User: How can a binder grip a site where oily, flexible methionines lie among polar groups on a helix and nearby loops? My target is an archaeal (2Fe-2S)-binding protein.

Target: MAKVYIINDDKWVDVPDGENLGKLDGQSSILFACHEGVCGSCLSHIVEGKENLEEPSDYEKQMLEMMGASEDQRLLCITKIKGGEVKVKQ

Starting nanobody: EVQLVESGGGLVQPGGSLRLSCAASGRTDGTAFYGWFRQAPGKGRELVASINVILGIKYYPDSVEGRFTISRDNAKRMVYLQMNSLRAEDTAVYYCAALEVLGPYEPKKYWGQGTQVTVSS

The predicted pose of the binder on its target:
Amino acid sequence: MAKVYIINDDKWVDVPDGENLGKLDGQSSILFACHEGVCGSCLSHIVEGKENLEEPSDYEKQMLEMMGASEDQRLLCITKIKGGEVKVKQ
Amino acid sequence: EVQLVESGGGLVQPGGSLRLSCAASGRTDGTAFYGWFRQAPGKGRELVASINVILGIKYYPDSVEGRFTISRDNAKRMVYLQMNSLRAEDTAVYYCAALEVLGPYEPKKYWGQGTQVTVSS
């Protein structure tokens, strides 16, 4: 089980290894809407554990570019966690 | 599949205003974003405005925030960039862009030919 710390909520949420972080929808205050990376609702900062996430796909990279995202931001709805621990904030 | 044609560039004095237009044609129903990029001589292409098609959310870098506004007229298939309070550093070729998503996670970006904006006294 991977673990995601939600800084906004001061809590940990368990997710299966290799799972899409869209799974956090309804389990935290992090906003989700489209679940397809196009709306930007799930855009979040990766505070720690970036190495535990799969690298962004070309699709995610292009979406992040159009949103003017910073280097520490990811679209959680299309981000997979490999395992271990990650800390995020929105 | 999407064709983009920019117009409205030209020479303008500092402090002036200019409105760029982008006509979109072809199949546009798969477009997720429209955007404006610019490229000054010797520099890379940079985003100056974009709009998410579904939610209408707009994005601007700090360098143009408050001065530039992106908008759309969906009925006319037009995308606009209103540029106010222009400065010499805004001099660049401005490009319209559309990001289309074909099928799941298959992005394709389309570019116009560009229009020159020159801000000089």
């Amino acid at each position: 089980m991977a673990k995601v710390y939600i800084i906004n909520d001061d809590k940990w949420v368990d997710v299966p290894d290799g799972e899409n972080l869209g799974k956090l929808d309804g389990q935290s205050s992090i906003l989700f809407a489209c679940h397809e990376g196009v709306c930007g609702s799930c855009l979040s900062h990766i505070v720690e554990g970036k190495e535990n996430l799969e690298e962004p796909s070309d699709y995610e990279k292009q979406m992040l570019e159009m949103m003017g995202a910073s280097e520490d931001q990811r679209l959680l709805c299309i981000t997979k966690i490999k395992g271990g621990e990650v800390k995020v904030k929105q | 599949e999407v064709q983009l044609v920019e117009s409205g560039g030209g020479l303008v004095q500092p402090g002036g205003s200019l409105r760029l237009s982008c006509a979109a044609s072809g199949r546009t129903d798969g477009t997720a974003f429209y955007g404006w990029f610019r490229q000054a001589p010797g520099k890379g292409r940079e985003l100056v405005a974009s709009i998410n098609v579904i939610l209408g959310i707009k994005y601007y870098p700090d360098s143009v925030e408050g001065r530039f506004t992106i908008s759309r007229d969906n009925a006319k298939r037009m995308v606009y960039l209103q540029m106010n309070s222009l400065r010499a550093e805004d001099t660049a070729v401005y490009y319209c862009a559309a990001l289309e998503v074909l099928g799941p996670y298959e992005p394709k970006k389309y570019w116009g030919q560009g229009t020159q904006v020159t801000v000089s006294s």

Advisor: It must cover the hydrophobic surface without leaving buried polar groups unpaired. All structures and outcomes here are computed, not measured. Numbering is sequential along each chain, without an antibody scheme.

User: What if binder Ser50 goes to Met, Leu99 to Ser, Tyr105 to Ile and Pro107 to Leu? Ser50 hydrogen-bonds to target Met66's backbone, Leu99 covers that helix, and the others touch target Tyr59.

Advisor: Predicted affinity is far lower, with no reliable binding mode. Several contacts are disturbed together, so no single mutation can be blamed.

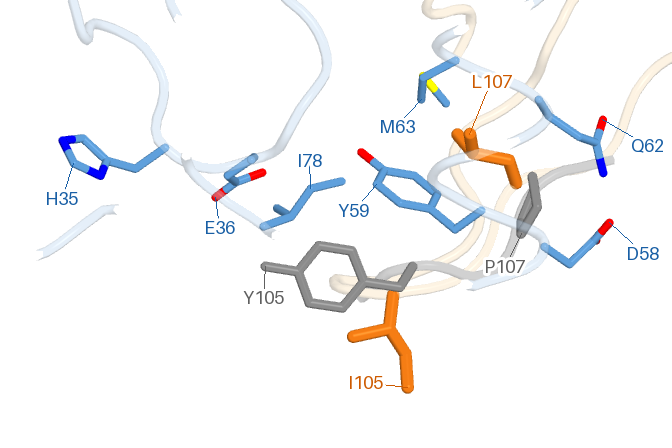
Tyr105 to Ile and Pro107 to Leu near target Tyr59, with old side chains gray, new ones orange and target residues blue. Here and below, any dashes link polar atoms that lie close in one sampled model; the discussion ignores those that don't recur across predictions.

User: From the start again, take Asn52 to Val, Leu55 to Asn and binder Tyr59 to Asp. These CDR2 residues meet target Val38, Cys39 and Met67, respectively.

Advisor: That is a predicted loss. The binder shifts: Val52 meets target Cys39 and Gly40, while Asn55 and Asp59 hydrogen-bond to target Ser41 and Gln73. These probably cannot repay the contacts lost at target Met66.

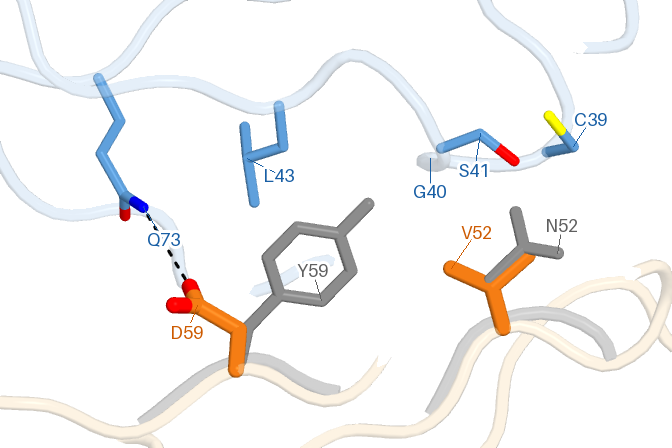
Asn52 to Val and binder Tyr59 to Asp, with target Cys39, Gly40 and Gln73.

User: And Tyr34 to Phe, Asn52 to Leu, Leu55 to Trp and Lys109 to Ile? Tyr34 grazes target Met66, Asn52 bonds to target Val38's backbone, and Lys109 pairs with target Glu65.

Advisor: This scores far below the start and has no dependable placement. Hydrocarbon side chains can supply neither the hydrogen bond nor the salt bridge, which may contribute.

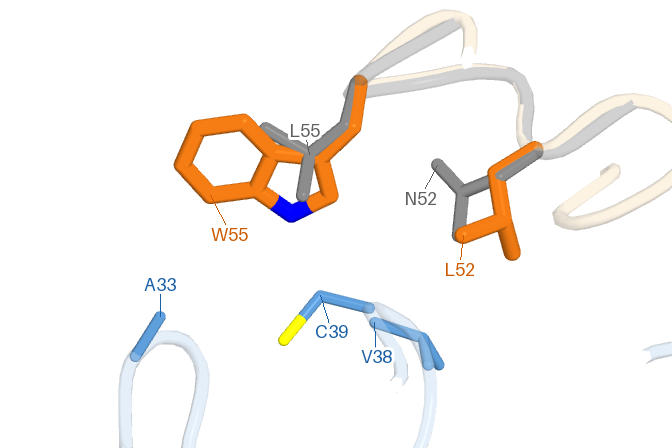
Asn52 to Leu and Leu55 to Trp, with target Val38 and Cys39.

User: What about Thr31 to Val, Leu99 to Ile and Tyr105 to Arg? Thr31 has no steady partner, Leu99 touches target Gln62, Met63 and Met66, and Tyr105 meets target Glu36, Tyr59 and Ile78.

Advisor: The predicted loss is large, and the geometry uncertain. Different branching and a charge replacing a ring may spoil CDR3's packing.

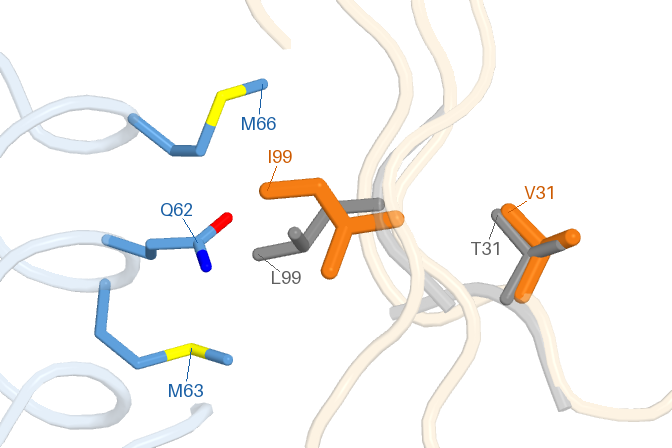
Leu99 to Ile and Thr31 to Val, with target Gln62, Met63 and Met66.

User: Suppose Phe33 goes to Tyr, Asn52 to Ile and Leu99 to Gly. Phe33, in CDR1, rests against target Met63, Met66 and Met67.

Advisor: They are predicted to be strongly deleterious, leaving no trustworthy pose. Glycine plausibly opens a gap over the helix.

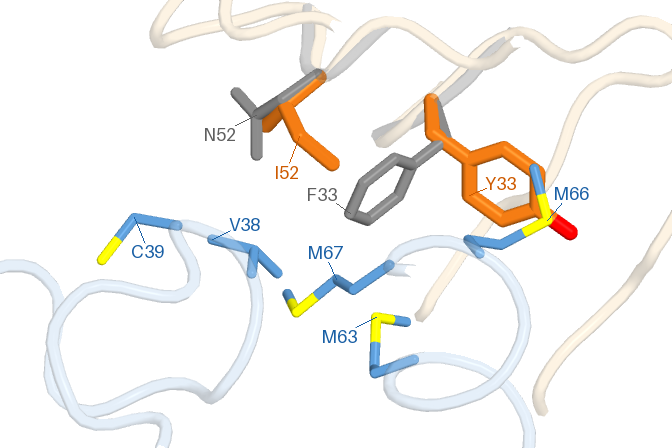
Phe33 to Tyr and Asn52 to Ile, with target Val38 and Met63.

User: How about Leu55 to Ser, binder Tyr59 to Arg and Tyr105 to Met? Their target partners include Cys39, Met67 and Ile78, respectively.

Advisor: Predicted affinity is lower. Arg59 keeps target Met67, but Ser55 only brushes target Cys39 and Met105 loses target Glu36. Thinner packing may outweigh Asn52's new bond to the target Cys39 backbone.

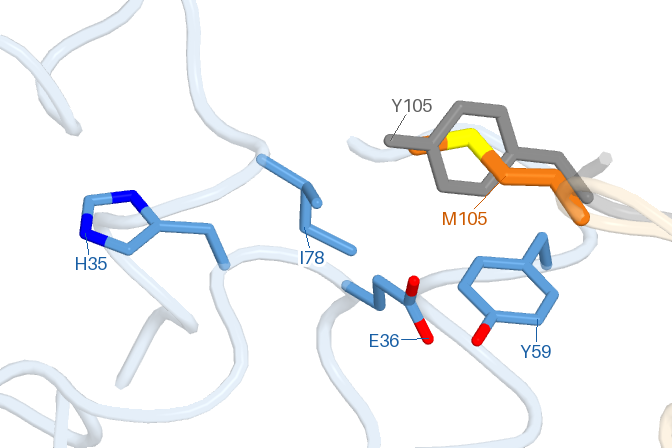
Tyr105 to Met, with target Glu36, Tyr59 and Ile78.

User: Consider Phe33 to Tyr, Ile54 to Glu and binder Tyr59 to Trp. Both rings touch target methionines, while Ile54 skims target Val38.

Advisor: This step is a predicted gain and becomes the best design so far. Tyr33 adds a hydrogen bond to target Val38's backbone, Trp59 spans target Met67 and Gly68, and Glu54 has no steady partner. Either new ring could be helping.

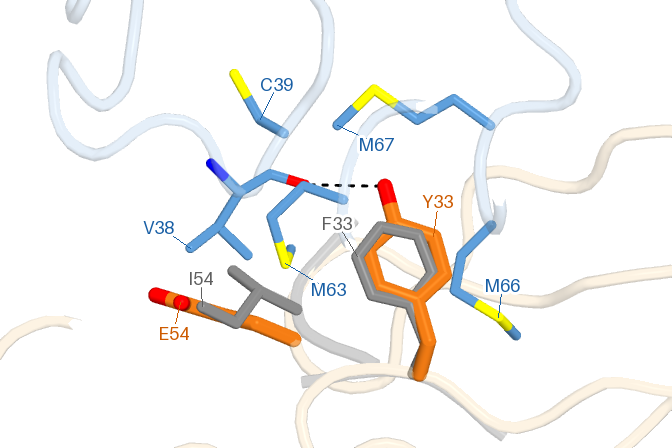
Phe33 to Tyr and Ile54 to Glu, with target Val38 and Met67.

User: Building on that, what of Tyr33 to His and Ser50 to Leu? Both currently bond to target backbone and touch target Met66.

Advisor: The pair is predicted to destabilize the complex greatly, and no clear pose emerges. Leucine loses serine's hydroxyl, and polar histidine probably suits the methionines less.

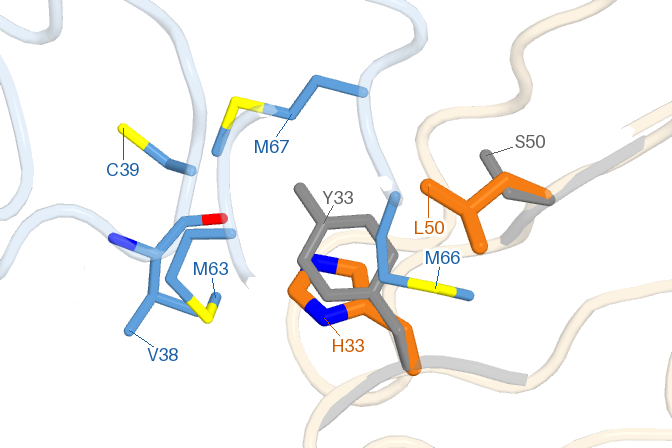
Tyr33 to His and Ser50 to Leu, with target Val38 and Met66.

User: Take Tyr33 to Phe, Glu100 to Lys, Pro104 to Arg and Tyr105 to Phe. Tyr33 bonds to target Val38, Tyr105 now touches only target Tyr59, and the others lack steady contacts.

Advisor: Predicted affinity is higher, so all four carry forward. Phe33 keeps the methionines without that bond, Phe105 reaches target Glu36, Tyr59 and Ile78, and Arg104 grazes target Glu36. Added positive charge might suit this acidic neighbor, though Lys100 finds no partner.

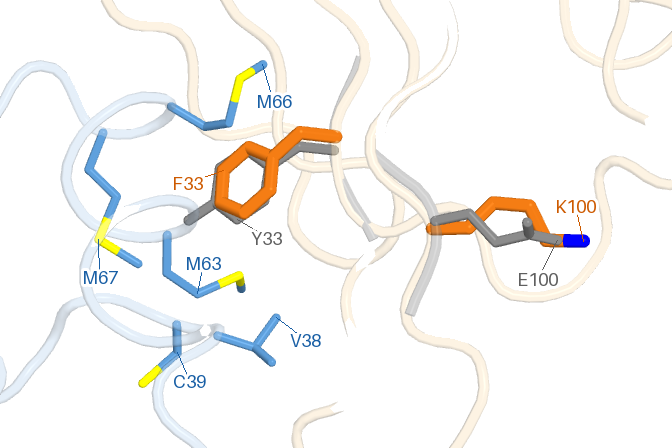
Tyr33 to Phe and Glu100 to Lys, with target Val38 and Met63.

User: What about Phe33 to Ile, Trp59 to Tyr, Leu99 to Ile and Phe105 to Arg? The first three cover target methionines, and Phe105 meets target Tyr59.

Advisor: It scores far below the best design so far, without a reliable pose. Removing two rings and shrinking another likely costs packing surface.

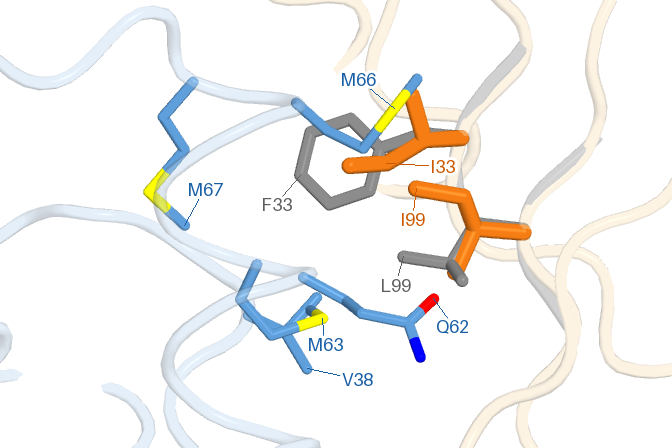
Phe33 to Ile and Leu99 to Ile, with target Met63, Met66 and Met67.

User: And Gly35 to Ala, Val101 to Thr and Phe105 to Asn? Gly35 brushes target Met66, and the others lie against target Tyr59.

Advisor: A large predicted loss follows, with placement unresolved. Polar replacements may cover the target's tyrosine poorly, or alanine may crowd its helix.

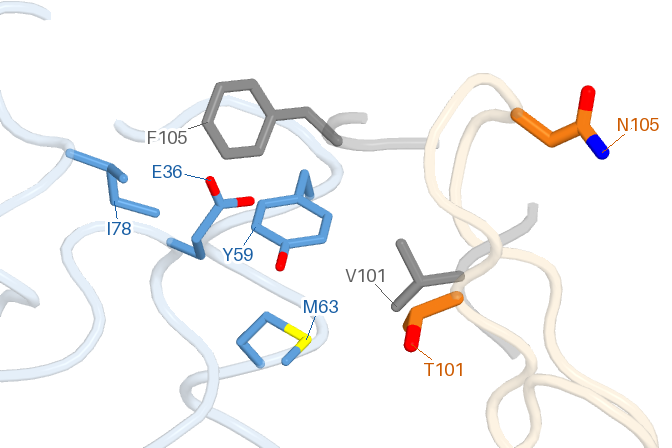
Phe105 to Asn and Val101 to Thr, with target Tyr59 and Ile78.

User: Suppose Phe33 goes to Lys, Gly35 to Leu, Ile57 to Phe and Val101 to Ile. Ile57 skims target Cys39, while the rest face the helix.

Advisor: Predicted affinity is lower, and the binder docks differently. Lys33 forms a salt bridge with target Asp25, and Ile101 meets target Ala33, Cys34 and Cys39. Charge and added bulk probably fit the methionine patch badly.

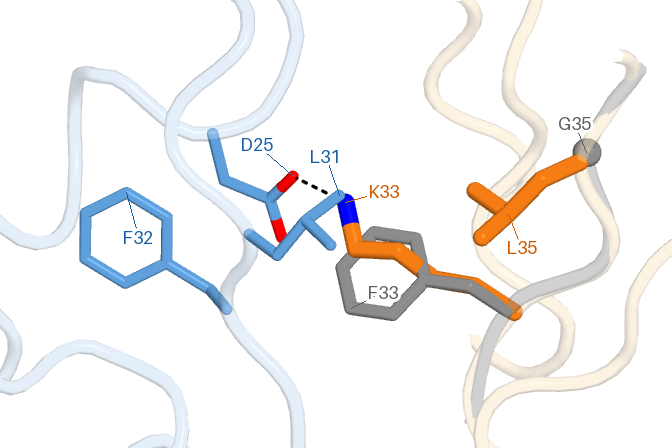
Phe33 to Lys and Gly35 to Leu, with target Asp25, Leu31 and Phe32.

User: What of Tyr34 to His and Asn52 to Ile? Tyr34 hardly reaches target Met66, whereas Asn52 bonds to target Val38.

Advisor: They are predicted to be strongly deleterious, with no settled pose. Losing the amide's hydrogen bond is a plausible cause, but it is not isolated.

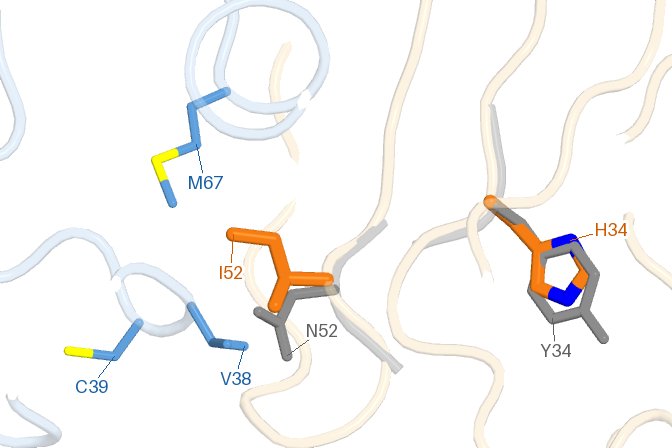
Asn52 to Ile and Tyr34 to His, with target Val38 and Cys39.

User: How about Phe105 to Tyr and Pro107 to Ala? Both touch target Tyr59, and Pro107 also meets target Gln62.

Advisor: This step scores above the best design so far and replaces it. Tyr105 retains target Tyr59 and Ile78. Ala107 also touches that tyrosine, though Val101 lets go, and makes a backbone hydrogen bond to target Gln62. Replacing proline frees a backbone NH, which may explain the gain.

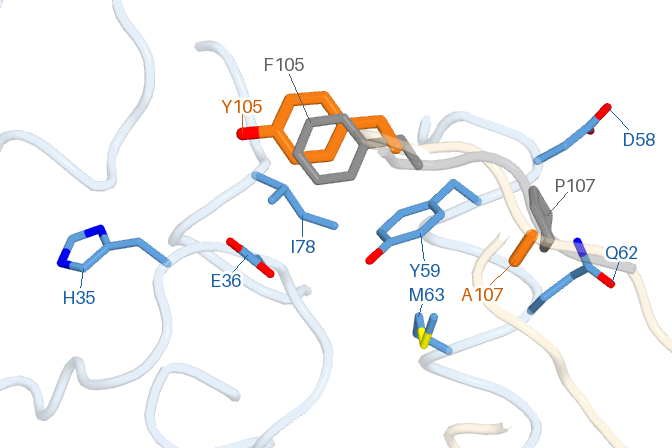
Phe105 to Tyr and Pro107 to Ala, with target Tyr59, Gln62 and Ile78.

User: Consider Phe33 to Pro, Ser50 to Asp, Leu99 to Asn and Tyr105 to His. The first three surround target Met66, and Tyr105 touches target Ile78.

Advisor: Predicted affinity is far lower, with no credible docking. The methionines probably lose their hydrophobic cover.

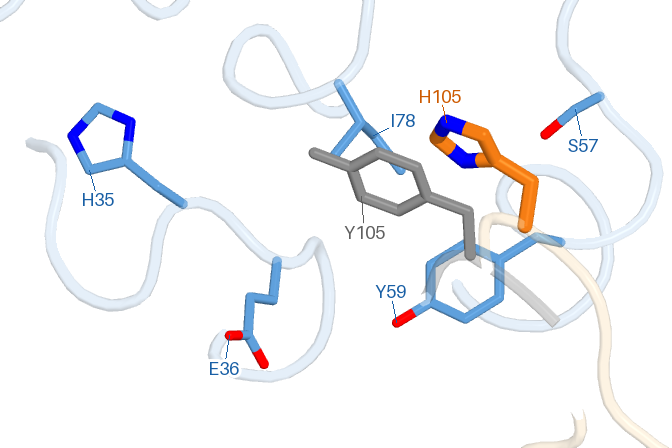
Tyr105 to His, with target Tyr59 and Ile78.

User: And Leu99 to Thr, Glu106 to Val and Lys109 to Ser? Leu99 covers the helix, Glu106 grazes target Tyr59, and Lys109 pairs with target Glu65.

Advisor: The predicted loss is large and the pose uncertain, perhaps because packing and the salt bridge suffer together.

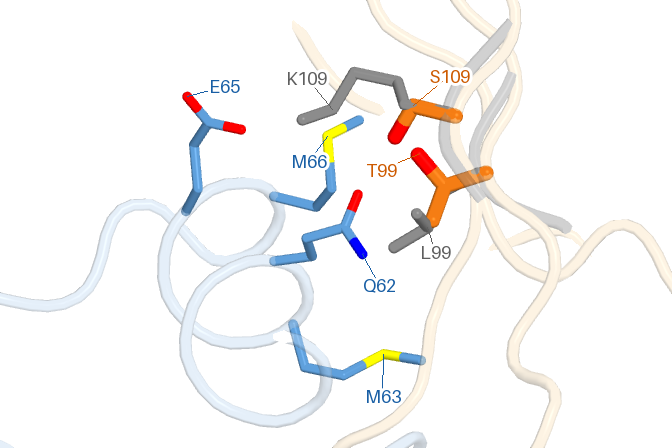
Leu99 to Thr and Lys109 to Ser, with target Glu65 and Met66.

User: What about Ile57 to Thr and Ala107 to Pro? Ile57 has no steady contact, while Ala107's backbone bonds to target Gln62.

Advisor: They are predicted to destabilize the complex greatly, leaving no dependable pose. Proline may remove that bond, but earlier designs dock with Pro107, so contacts do not fully explain this.

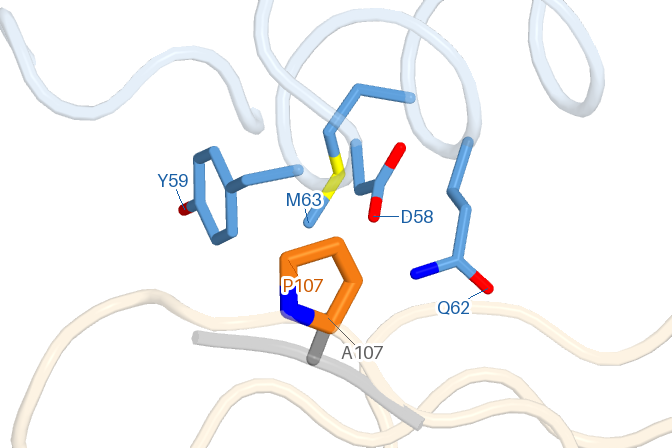
Ala107 to Pro, with target Tyr59 and Gln62.

User: Which design is best overall?

Advisor: The one carrying Ile54 to Glu, Tyr59 to Trp, Glu100 to Lys, Pro104 to Arg and Pro107 to Ala. Its predicted affinity is far higher than the start's.

Final nanobody: EVQLVESGGGLVQPGGSLRLSCAASGRTDGTAFYGWFRQAPGKGRELVASINVELGIKWYPDSVEGRFTISRDNAKRMVYLQMNSLRAEDTAVYYCAALKVLGRYEAKKYWGQGTQVTVSS

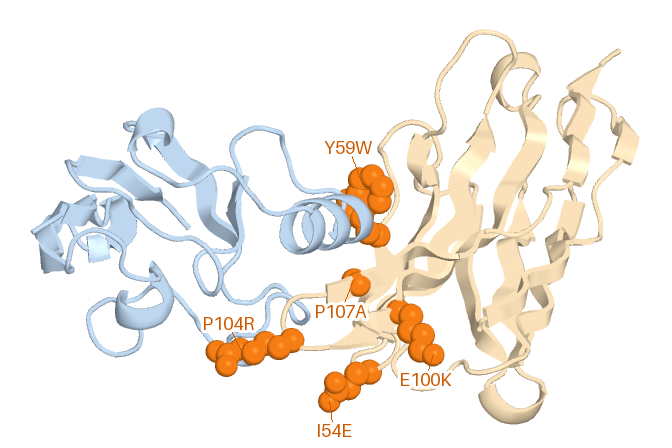
The final complex, target pale blue and binder pale orange, with side chains that differ from the start as orange spheres.

User: What does this target want from a binder?

Advisor: The predictions favor hydrophobic cover for target Met63, Met66 and Met67, supplied by binder Phe33, Trp59 and Leu99 with framework Phe37 and Leu47. Phe or Tyr suits binder position 33, and also 105 beside target Tyr59 and Ile78. Binder Leu55 covers target Cys39.

Around that core, they favor small polar Ser50 and Asn52 bonding to target backbone, Ala107 offering its backbone to target Gln62, and positive Lys109 opposite target Glu65. Because mutations come in groups, individual roles remain inferences. The predictions argue against replacing Leu99, putting anything but those rings at 33 or 105, enlarging Gly35, or making 50 and 52 hydrophobic.